Nanobody variants against an SRPBCC family protein

A methionine near the end of the target chain offers a flexible, oily side chain in a site rich in arginines and prolines. The target is an SRPBCC family protein from Propionibacteriaceae, and the binder is a 118-residue nanobody. All structures and binding effects here, however plausible, are computed rather than measured.

Target sequence: MSFTPFTTTTPDGATNIHQRTVPGDLARSRALLATLATQRDRVWPTDRWPRIWFGDCGVQPGADGGHGPIRYRVTEATEDAVGFEFHPPMRGGHGLRLTEESDGRVTWTHTMTLQHPDPVRARVVLPLHDACLEDLLDQVEAELVGRPLRRGRFPVGVRLRRWLMDRRG

Starting nanobody: EVQLVESGGGLVQPGGSLTLSCAASGSINFGYSLAWYRQAPGKKRELVAGIDVFFFDHYMDSVKGRFTISRDNAKNSVYLQMNSLRAEDTAVYYCAAMDWWDPEEIYWGQGTLVTVSS

In silico complex, binder last:
């Protein structure tokens, strides 16, 4: 059974998929994807989530980085895709891929695979992951439409989890 | 920002036990991942155990079942219980705290020496 609407359980773990078909052509989506994890990142929802960062050289195969406490290595970096493999204790990976539709629009797909996740930890983390990826796709869509980004309220469970993570001090 | 002070290191025989403590200045409650690292002479620093912002723990394979990480928010402290110690566990042990928002900024303690020897 799935932990959230975006997550499917597999024999070896879980797969999580978020998708959005956006206006504009492939070149515009490629240009936007190229900003990921740079000083001018317009993809990652850094307004509400820890930034994704791999150092000044950016998203290159072999680079180590991540977002917040989630650490991973770049395994794929092309015009149309980025892919990452998690560092322990997480096992699996995640990535973004652009697919051109027959009408010329582009679908952005984020896929995450988790190998043998702890089900208790997954119940805590996956709602946060889902909220972050929907924020990402909302931002991508707003950028390509040319519309100001409007952020909605998180579900109560996500708000409670985020409240527990707020900075000290 | 955050200052970390380790204690509890010392000399112990193989098979013995030690409890390492790490006291923090300032609040390290919910927004920090906490970890113990160790560094043996001539080797790179390695992650031993961690406890994330959601209080889930993890361990390097060689210490699973022998070491336990814990945190006590009321005492602003993190602990490493080390049982069934082996000569290979000899190292300087470091407490680390990593901010949820910027984990590339790691706060380190000064370290405490653990020597496992007959």
């Amino acid at each position: 059974m799935s932990f959230t609407p975006f997550t499917t359980t597999t024999p070896d773990g879980a797969t999580n998929i978020h998708q959005r078909t956006v206006p504009g052509d492939l070149a515009r989506s490629r240009a936007l994807l190229a900003t990921l994890a740079t000083q001018r990142d317009r993809v990652w929802p850094t307004d509400r989530w820890p930034r994704i960062w791999f150092g000044d050289c950016g998203v290159q195969p072999g680079a180590d980085g991540g977002h917040g406490p989630i650490r991973y290595r770049v395994t794929e970096a092309t015009e149309d895709a980025v892919g990452f493999e998690f560092h322990p204790p997480m096992r699996g990976g995640h990535g973004l891929r652009l697919t051109e539709e027959s009408d010329g629009r582009v679908t952005w797909t984020h896929t995450m695979t988790l190998q043998h996740p702890d089900p208790v930890r997954a119940r805590v983390v996956l709602p946060l992951h889902d909220a972050c990826l929907e924020d990402l796709l909302d931002q991508v869509e707003a950028e390509l439409v040319g519309r100001p980004l409007r952020r909605g309220r998180f579900p109560v469970g996500v708000r409670l989890r985020r409240w527990l993570m707020d900075r000290r001090g | 920002e955050v200052q970390l002070v380790e204690s509890g290191g010392g000399l112990v025989q193989p098979g013995g036990s030690l409890t390492l403590s790490c006291a923090a200045s300032g609040s390290i409650n919910f927004g920090y991942s906490l970890a113990w690292y160790r560094q043996a002479p001539g080797k790179k620093r390695e992650l031993v155990a961690g406890i994330d912002v959601f209080f889930f723990d993890h361990y390097m394979d060689s210490v699973k079942g022998r070491f336990t990480i814990s945190r006590d928010n009321a005492k602003n402290s993190v602990y490493l219980q080390m049982n069934s110690l082996r000569a290979e566990d000899t190292a300087v042990y470091y407490c680390a705290a990593m901010d949820w928002w910027d984990p590339e900024e790691i706060y380190w303690g000064q370290g405490t020496l653990v020597t496992v020897s007959s």

Numbering runs sequentially along each chain, without an antibody scheme. The methionine is target M165, contacted at the start by binder V53 and F54 in CDR2 and W100 in CDR3. The starting design is the first running best.

Round 1. Problem: Is S27W+F30Y+D99W+W100Y an upgrade or a downgrade for binding? Solution: A predicted downgrade. In the running best, binder S27 grazes target R168, binder F30 rests on target L164, and binder D99 forms a salt bridge with target R167. Binder W100 covers target P50, P69 and M165. The variant has no reliable pose, so the lost charge and the smaller ring at 100 are only possible causes.

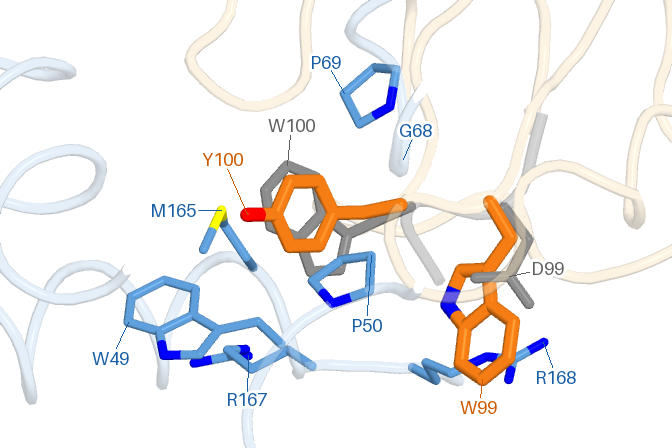
Binder W100Y+D99W near target P50, P69, M165 and R167, with old side chains gray, new ones orange and target residues blue. Each close-up shows one of several predicted models, with close polar atoms joined by dashes; some don't hold up in repeat predictions, and the text doesn't count them.

Round 2. Problem: Gain, loss or no change from G31E+D52S+F54N? Solution: A computed loss. Binder G31 and D52 only brush the target, whereas F54 sits against target V124, V125, L128 and M165. A polar asparagine probably suits that hydrophobic patch poorly, although the variant cannot be placed with confidence and no substitution is tested alone.

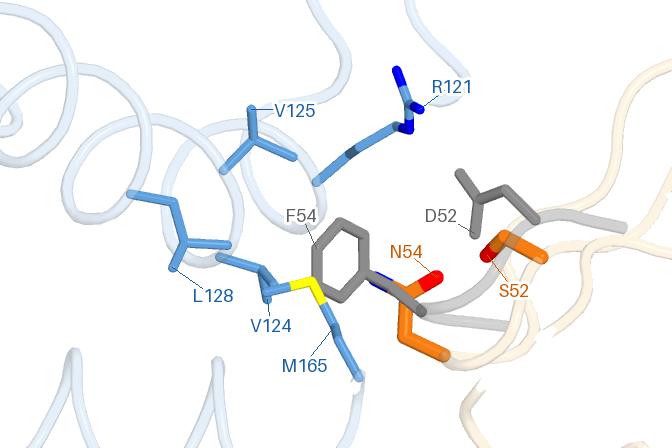
Binder F54N+D52S, overlaid on the earlier pose, with target R121, V124, L128 and M165.

Round 3. Problem: Would F56Q+D99Q+P103E make binding worse or better? Solution: Worse, by prediction. Binder F56 lies along target V120, R121 and V124, binder D99 pairs with target R167, and binder P103 meets target G68. The new arrangement is uncertain. Giving up an aromatic face, a charge or proline's hold on the shape of CDR3 could each contribute.

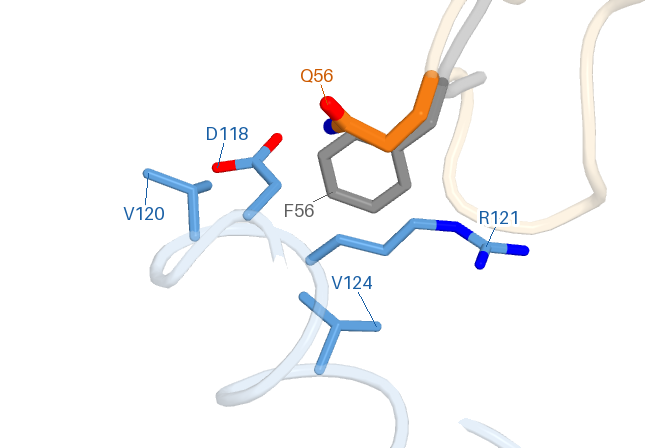
Binder F56Q, overlaid on the earlier pose, with target V120, R121 and V124.

Round 4. Problem: After F30G+V53T+D57I, does binding go down? Solution: No, predicted binding stays about level, and the start remains the running best. Binder G30 only skims target L164, where the ring had rested. Binder T53, shaped much like valine, still meets target M165, and position 57 has no lasting contact either way. Binder E104 gains target W53 while binder F54 loses target V125. The ring at 30 appears dispensable here.

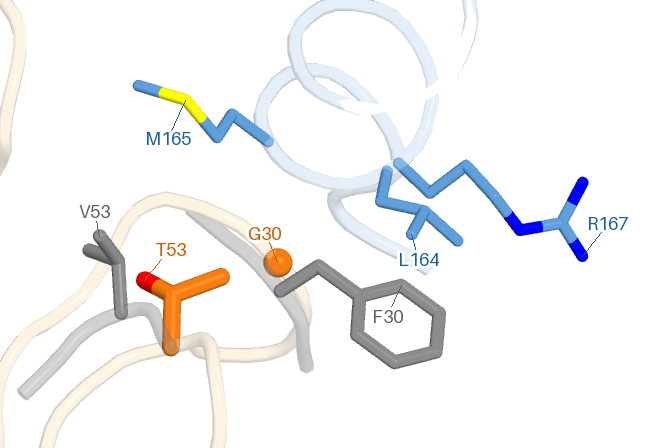
Binder F30G+V53T with target L164, M165 and R167.

Round 5. Problem: Should F30Y+G31R+F55L+M98R be a priority when choosing binders to make? Solution: Yes, predicted binding rises, and this becomes the running best. Binder Y30 keeps the contact with target L164, and position 55 still has no steady partner. Binder R31 reaches target R168, while binder R98 approaches target R71. Both pairings bring positive charges together, so charge does not explain the gain. Added contact surface may, since binder W101 also picks up target D166 and binder E104 meets target W53.

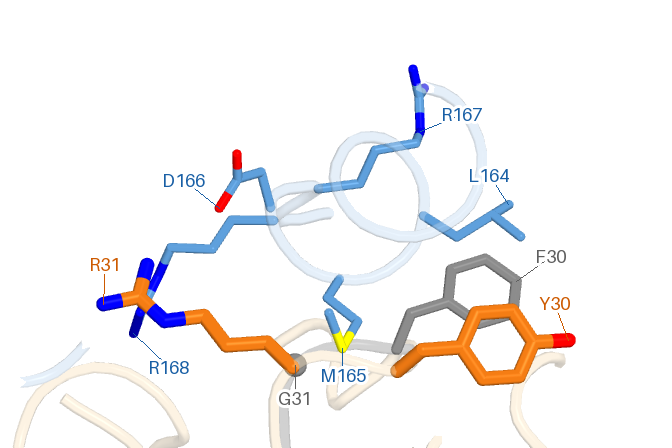
Binder G31R+F30Y with target L164, M165 and R168.

Round 6. Problem: If we introduce N29S+Y30G+L34M+F54L, should we expect improvement? Solution: No, expect a decline. Binder N29 and L34 have little or no contact, but Y30 leans on target L164 and binder F54 covers the hydrophobic patch. No trustworthy pose emerges. Leucine preserves the oily character at 54, so shape may matter, though the other substitutions could also be responsible.

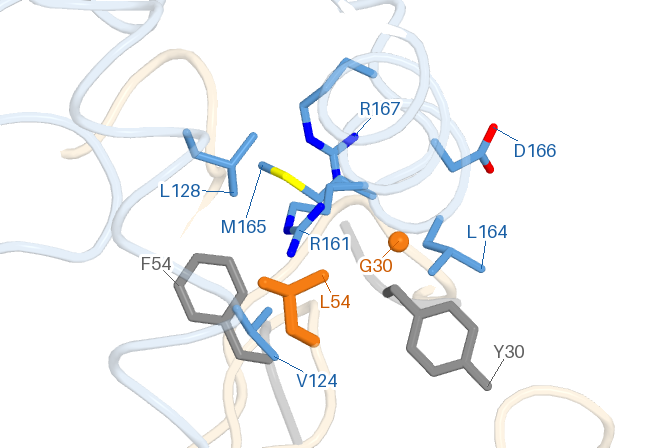
Binder F54L+Y30G with target V124, L128, L164 and M165.

Round 7. Problem: Is Y30F+F54N an upgrade or a downgrade? Solution: A large predicted downgrade, with no dependable pose. Binder F30 simply restores a residue that contacts target L164 in the starting design. Suspicion therefore falls on binder N54, which, as in round 2, offers a polar amide to the target's valines, leucine and methionine.

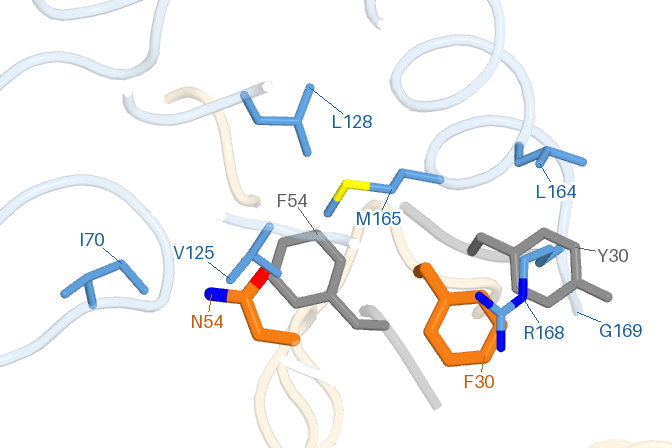
Binder F54N+Y30F with target V125, L128, L164 and M165.

Round 8. Problem: Gain, loss or no change from F54V+D99N? Solution: A large computed gain, and both substitutions carry forward. Binder V54 keeps target M165 but trades V124, V125 and L128 for P69, which binder L55 now reaches too. Position 99 has no steady contact before or after. In CDR1, R31 gains a salt bridge with target D166, and binder Y30 moves from target L164 to R167. Binder D52 loses a salt bridge with target R121, and binder W100 leaves target P50. The smaller valine may let the loops settle more favorably, but its effect is not separated from that of D99N.

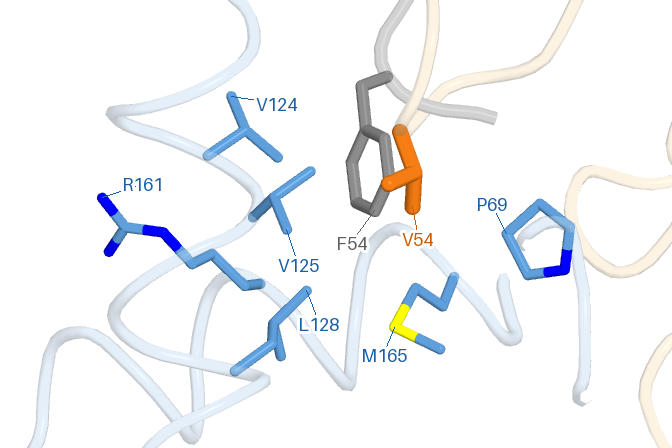
Binder F54V with target P69, V124, V125, L128 and M165.

Round 9. Problem: Would R98Y+P103D+E104M make binding worse or better? Solution: Far worse, as modelled. In the running best, binder R98 lies against target R71 despite their like charges, and binder P103 rests on target R51 and W53. Binder E104 hydrogen-bonds to that tryptophan, although it sits near the negative target D56. The variant's placement is unresolved, but losing proline's rigidity and glutamate's hydrogen bond plausibly outweighs any relief from repulsion.

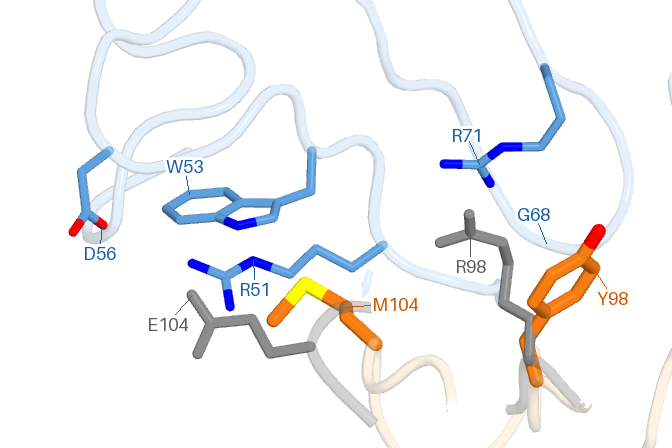
Binder E104M+R98Y, overlaid on the earlier pose, with target W53, D56 and R71.

Round 10. Problem: Does binding fall after N29D+Y30H+D52E+L55Y? Solution: Yes, predicted binding falls steeply, and the pose shifts. Binder L55 nestles among target P69, I70, P89, M90 and R121, whereas the bulkier tyrosine retains only R121. Binder D29 lets go of target R168, and binder R31 loses its salt bridge. New contacts, including binder E52 against target P69 and a hydrogen bond from binder H30 to the backbone of target D166, apparently fail to compensate.

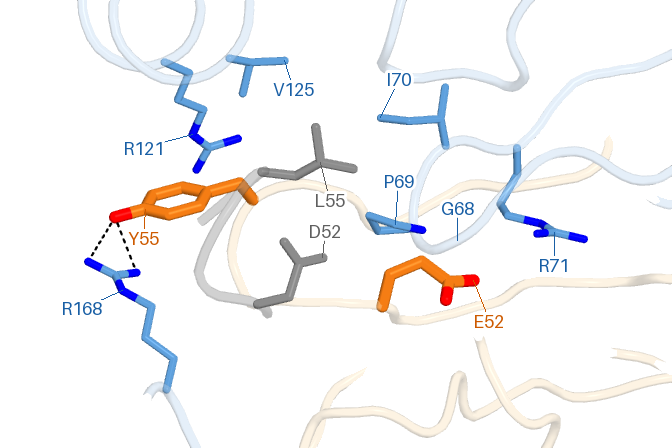
Binder L55Y+D52E with target P69, I70 and R121.

Round 11. Problem: Does N29W+R31N+F56I deserve priority? Solution: No, expected binding drops sharply. Binder N29 contacts target R168, binder R31 pairs with target D166, and binder F56 spans target V120, R121 and V124. Asparagine cannot make a salt bridge, isoleucine lacks a broad ring, and tryptophan adds considerable bulk. Without a credible pose, all three remain candidate explanations.

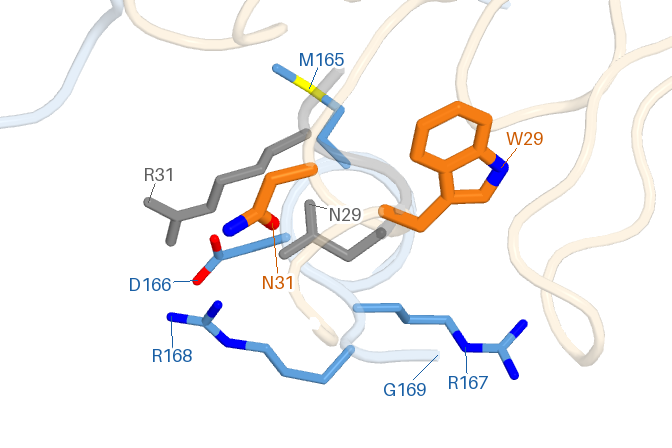
Binder R31N+N29W, overlaid on the earlier pose, with target M165, D166 and R168.

Round 12. Problem: Should we expect N29D+D52F+H58Q to improve the binder? Solution: No, expect a large decline. Binder F52 reaches target P69, I70 and R121, where aspartate had only brushed P69. Binder Q58 keeps target P89, while binder D29 slips from target R168 to the edge of G169. The pose shifts, stripping binder V54 of its contacts and R31 of its salt bridge. Salt bridges form elsewhere, but the added ring may displace a better arrangement.

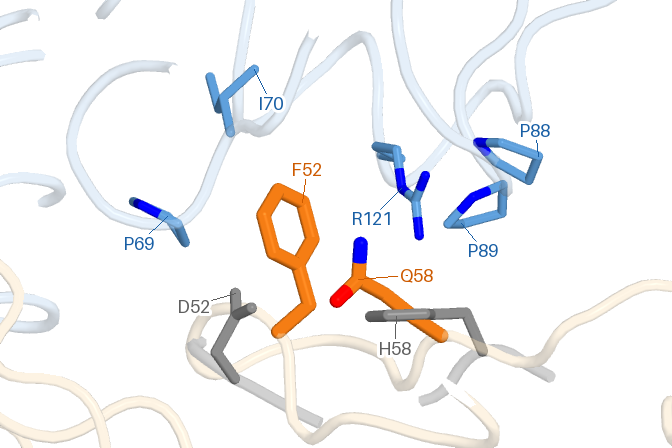
Binder H58Q+D52F with target P69, I70, P89 and R121.

Round 13. Problem: Is H58V+E104D an upgrade or a downgrade? Solution: A large computed downgrade. Binder H58 lies against target P89, and binder E104 hydrogen-bonds to target W53. Both replacements are shorter and may fail to reach their partners, even though aspartate keeps the charge. The modelled complex is too uncertain to confirm this.

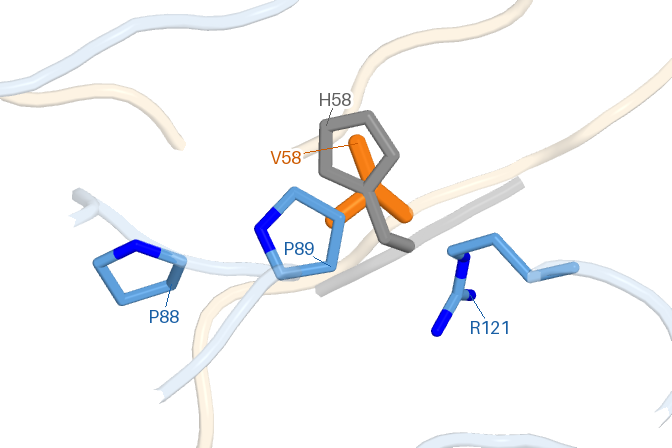
Binder H58V, overlaid on the earlier pose, with target P88, P89 and R121.

Round 14. Problem: Gain, loss or no change from N29S+Y30G+V54I? Solution: A predicted gain, giving a new running best. Binder I54 keeps target P69 and M165 and adds V124, consistent with one more carbon on the same branched frame. Binder S29 meets target G169 in place of R168, while binder G30 gives up close contact and a backbone hydrogen bond with target R167. Binder W100 regains target P50, and binder V53 leaves target M165. Better filling at 54 is plausible, but the CDR1 substitutions may share the credit.

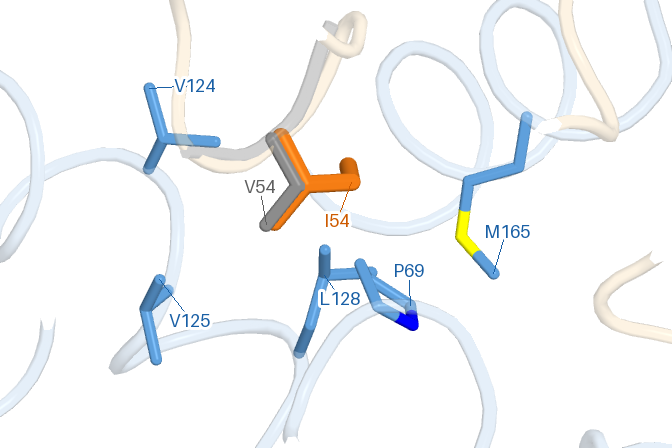
Binder V54I with target P69, V124 and M165.

Round 15. Problem: Would W100N+W101V make binding worse or better? Solution: Far worse, by prediction. Binder W100 covers target P50, G68, P69 and M165, and binder W101 covers target R48, W49 and P50. Broad indole rings suit these proline-rich loops. The small replacements probably cannot supply that surface, and the variant finds no convincing pose.

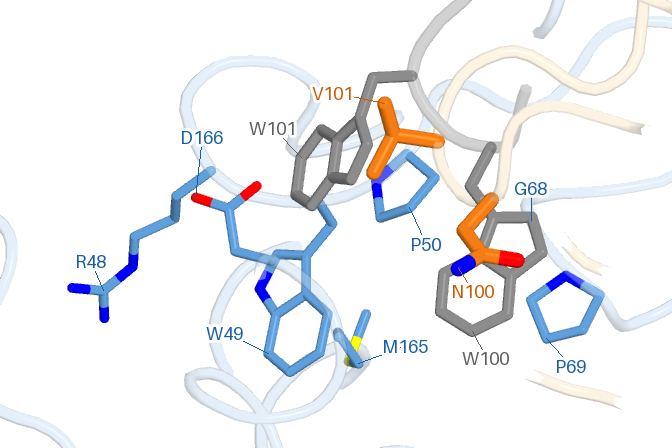
Binder W100N+W101V, overlaid on the earlier pose, with target R48, W49, P50, P69 and M165.

The overall best is the round 14 design, which carries N29S+F30G+G31R+F54I+F55L+M98R+D99N relative to the start. It is predicted to bind far better than the starting nanobody, and its interface is modelled with confidence.

Final nanobody: EVQLVESGGGLVQPGGSLTLSCAASGSISGRYSLAWYRQAPGKKRELVAGIDVILFDHYMDSVKGRFTISRDNAKNSVYLQMNSLRAEDTAVYYCAARNWWDPEEIYWGQGTLVTVSS

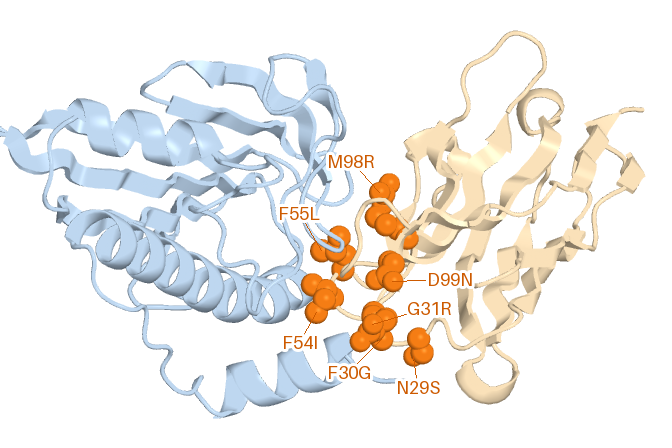
The final complex, with the target pale blue, the binder pale orange and side chains that differ from the start as orange spheres.

Against this target, the predictions favor a hydrophobic CDR2. Binder position 54 does best with a compact, beta-branched side chain, with isoleucine reaching target P69, V124 and M165. Binder L55 fits among target P69, I70, P89, M90 and R121 and makes a backbone hydrogen bond to that arginine. Rings at binder 56 and 58 cover the target's V120 to V124 stretch and P89, respectively.

In CDR3, the predictions favor tryptophans at 100 and 101 over the target's loops, with binder P103 and the hydrogen-bonding E104 beside target W53. In CDR1, small residues suffice at 29 and 30, while R31 supplies a salt bridge to target D166 and a backbone hydrogen bond to target M165.

Because every round combines substitutions, the cautions are inferences. The predictions disfavor asparagine at binder 54, bulky rings at 52 or 55 once CDR2 sits against target P69, loss of the positive charge at 31, and smaller replacements for F56, H58, W100, W101 or E104.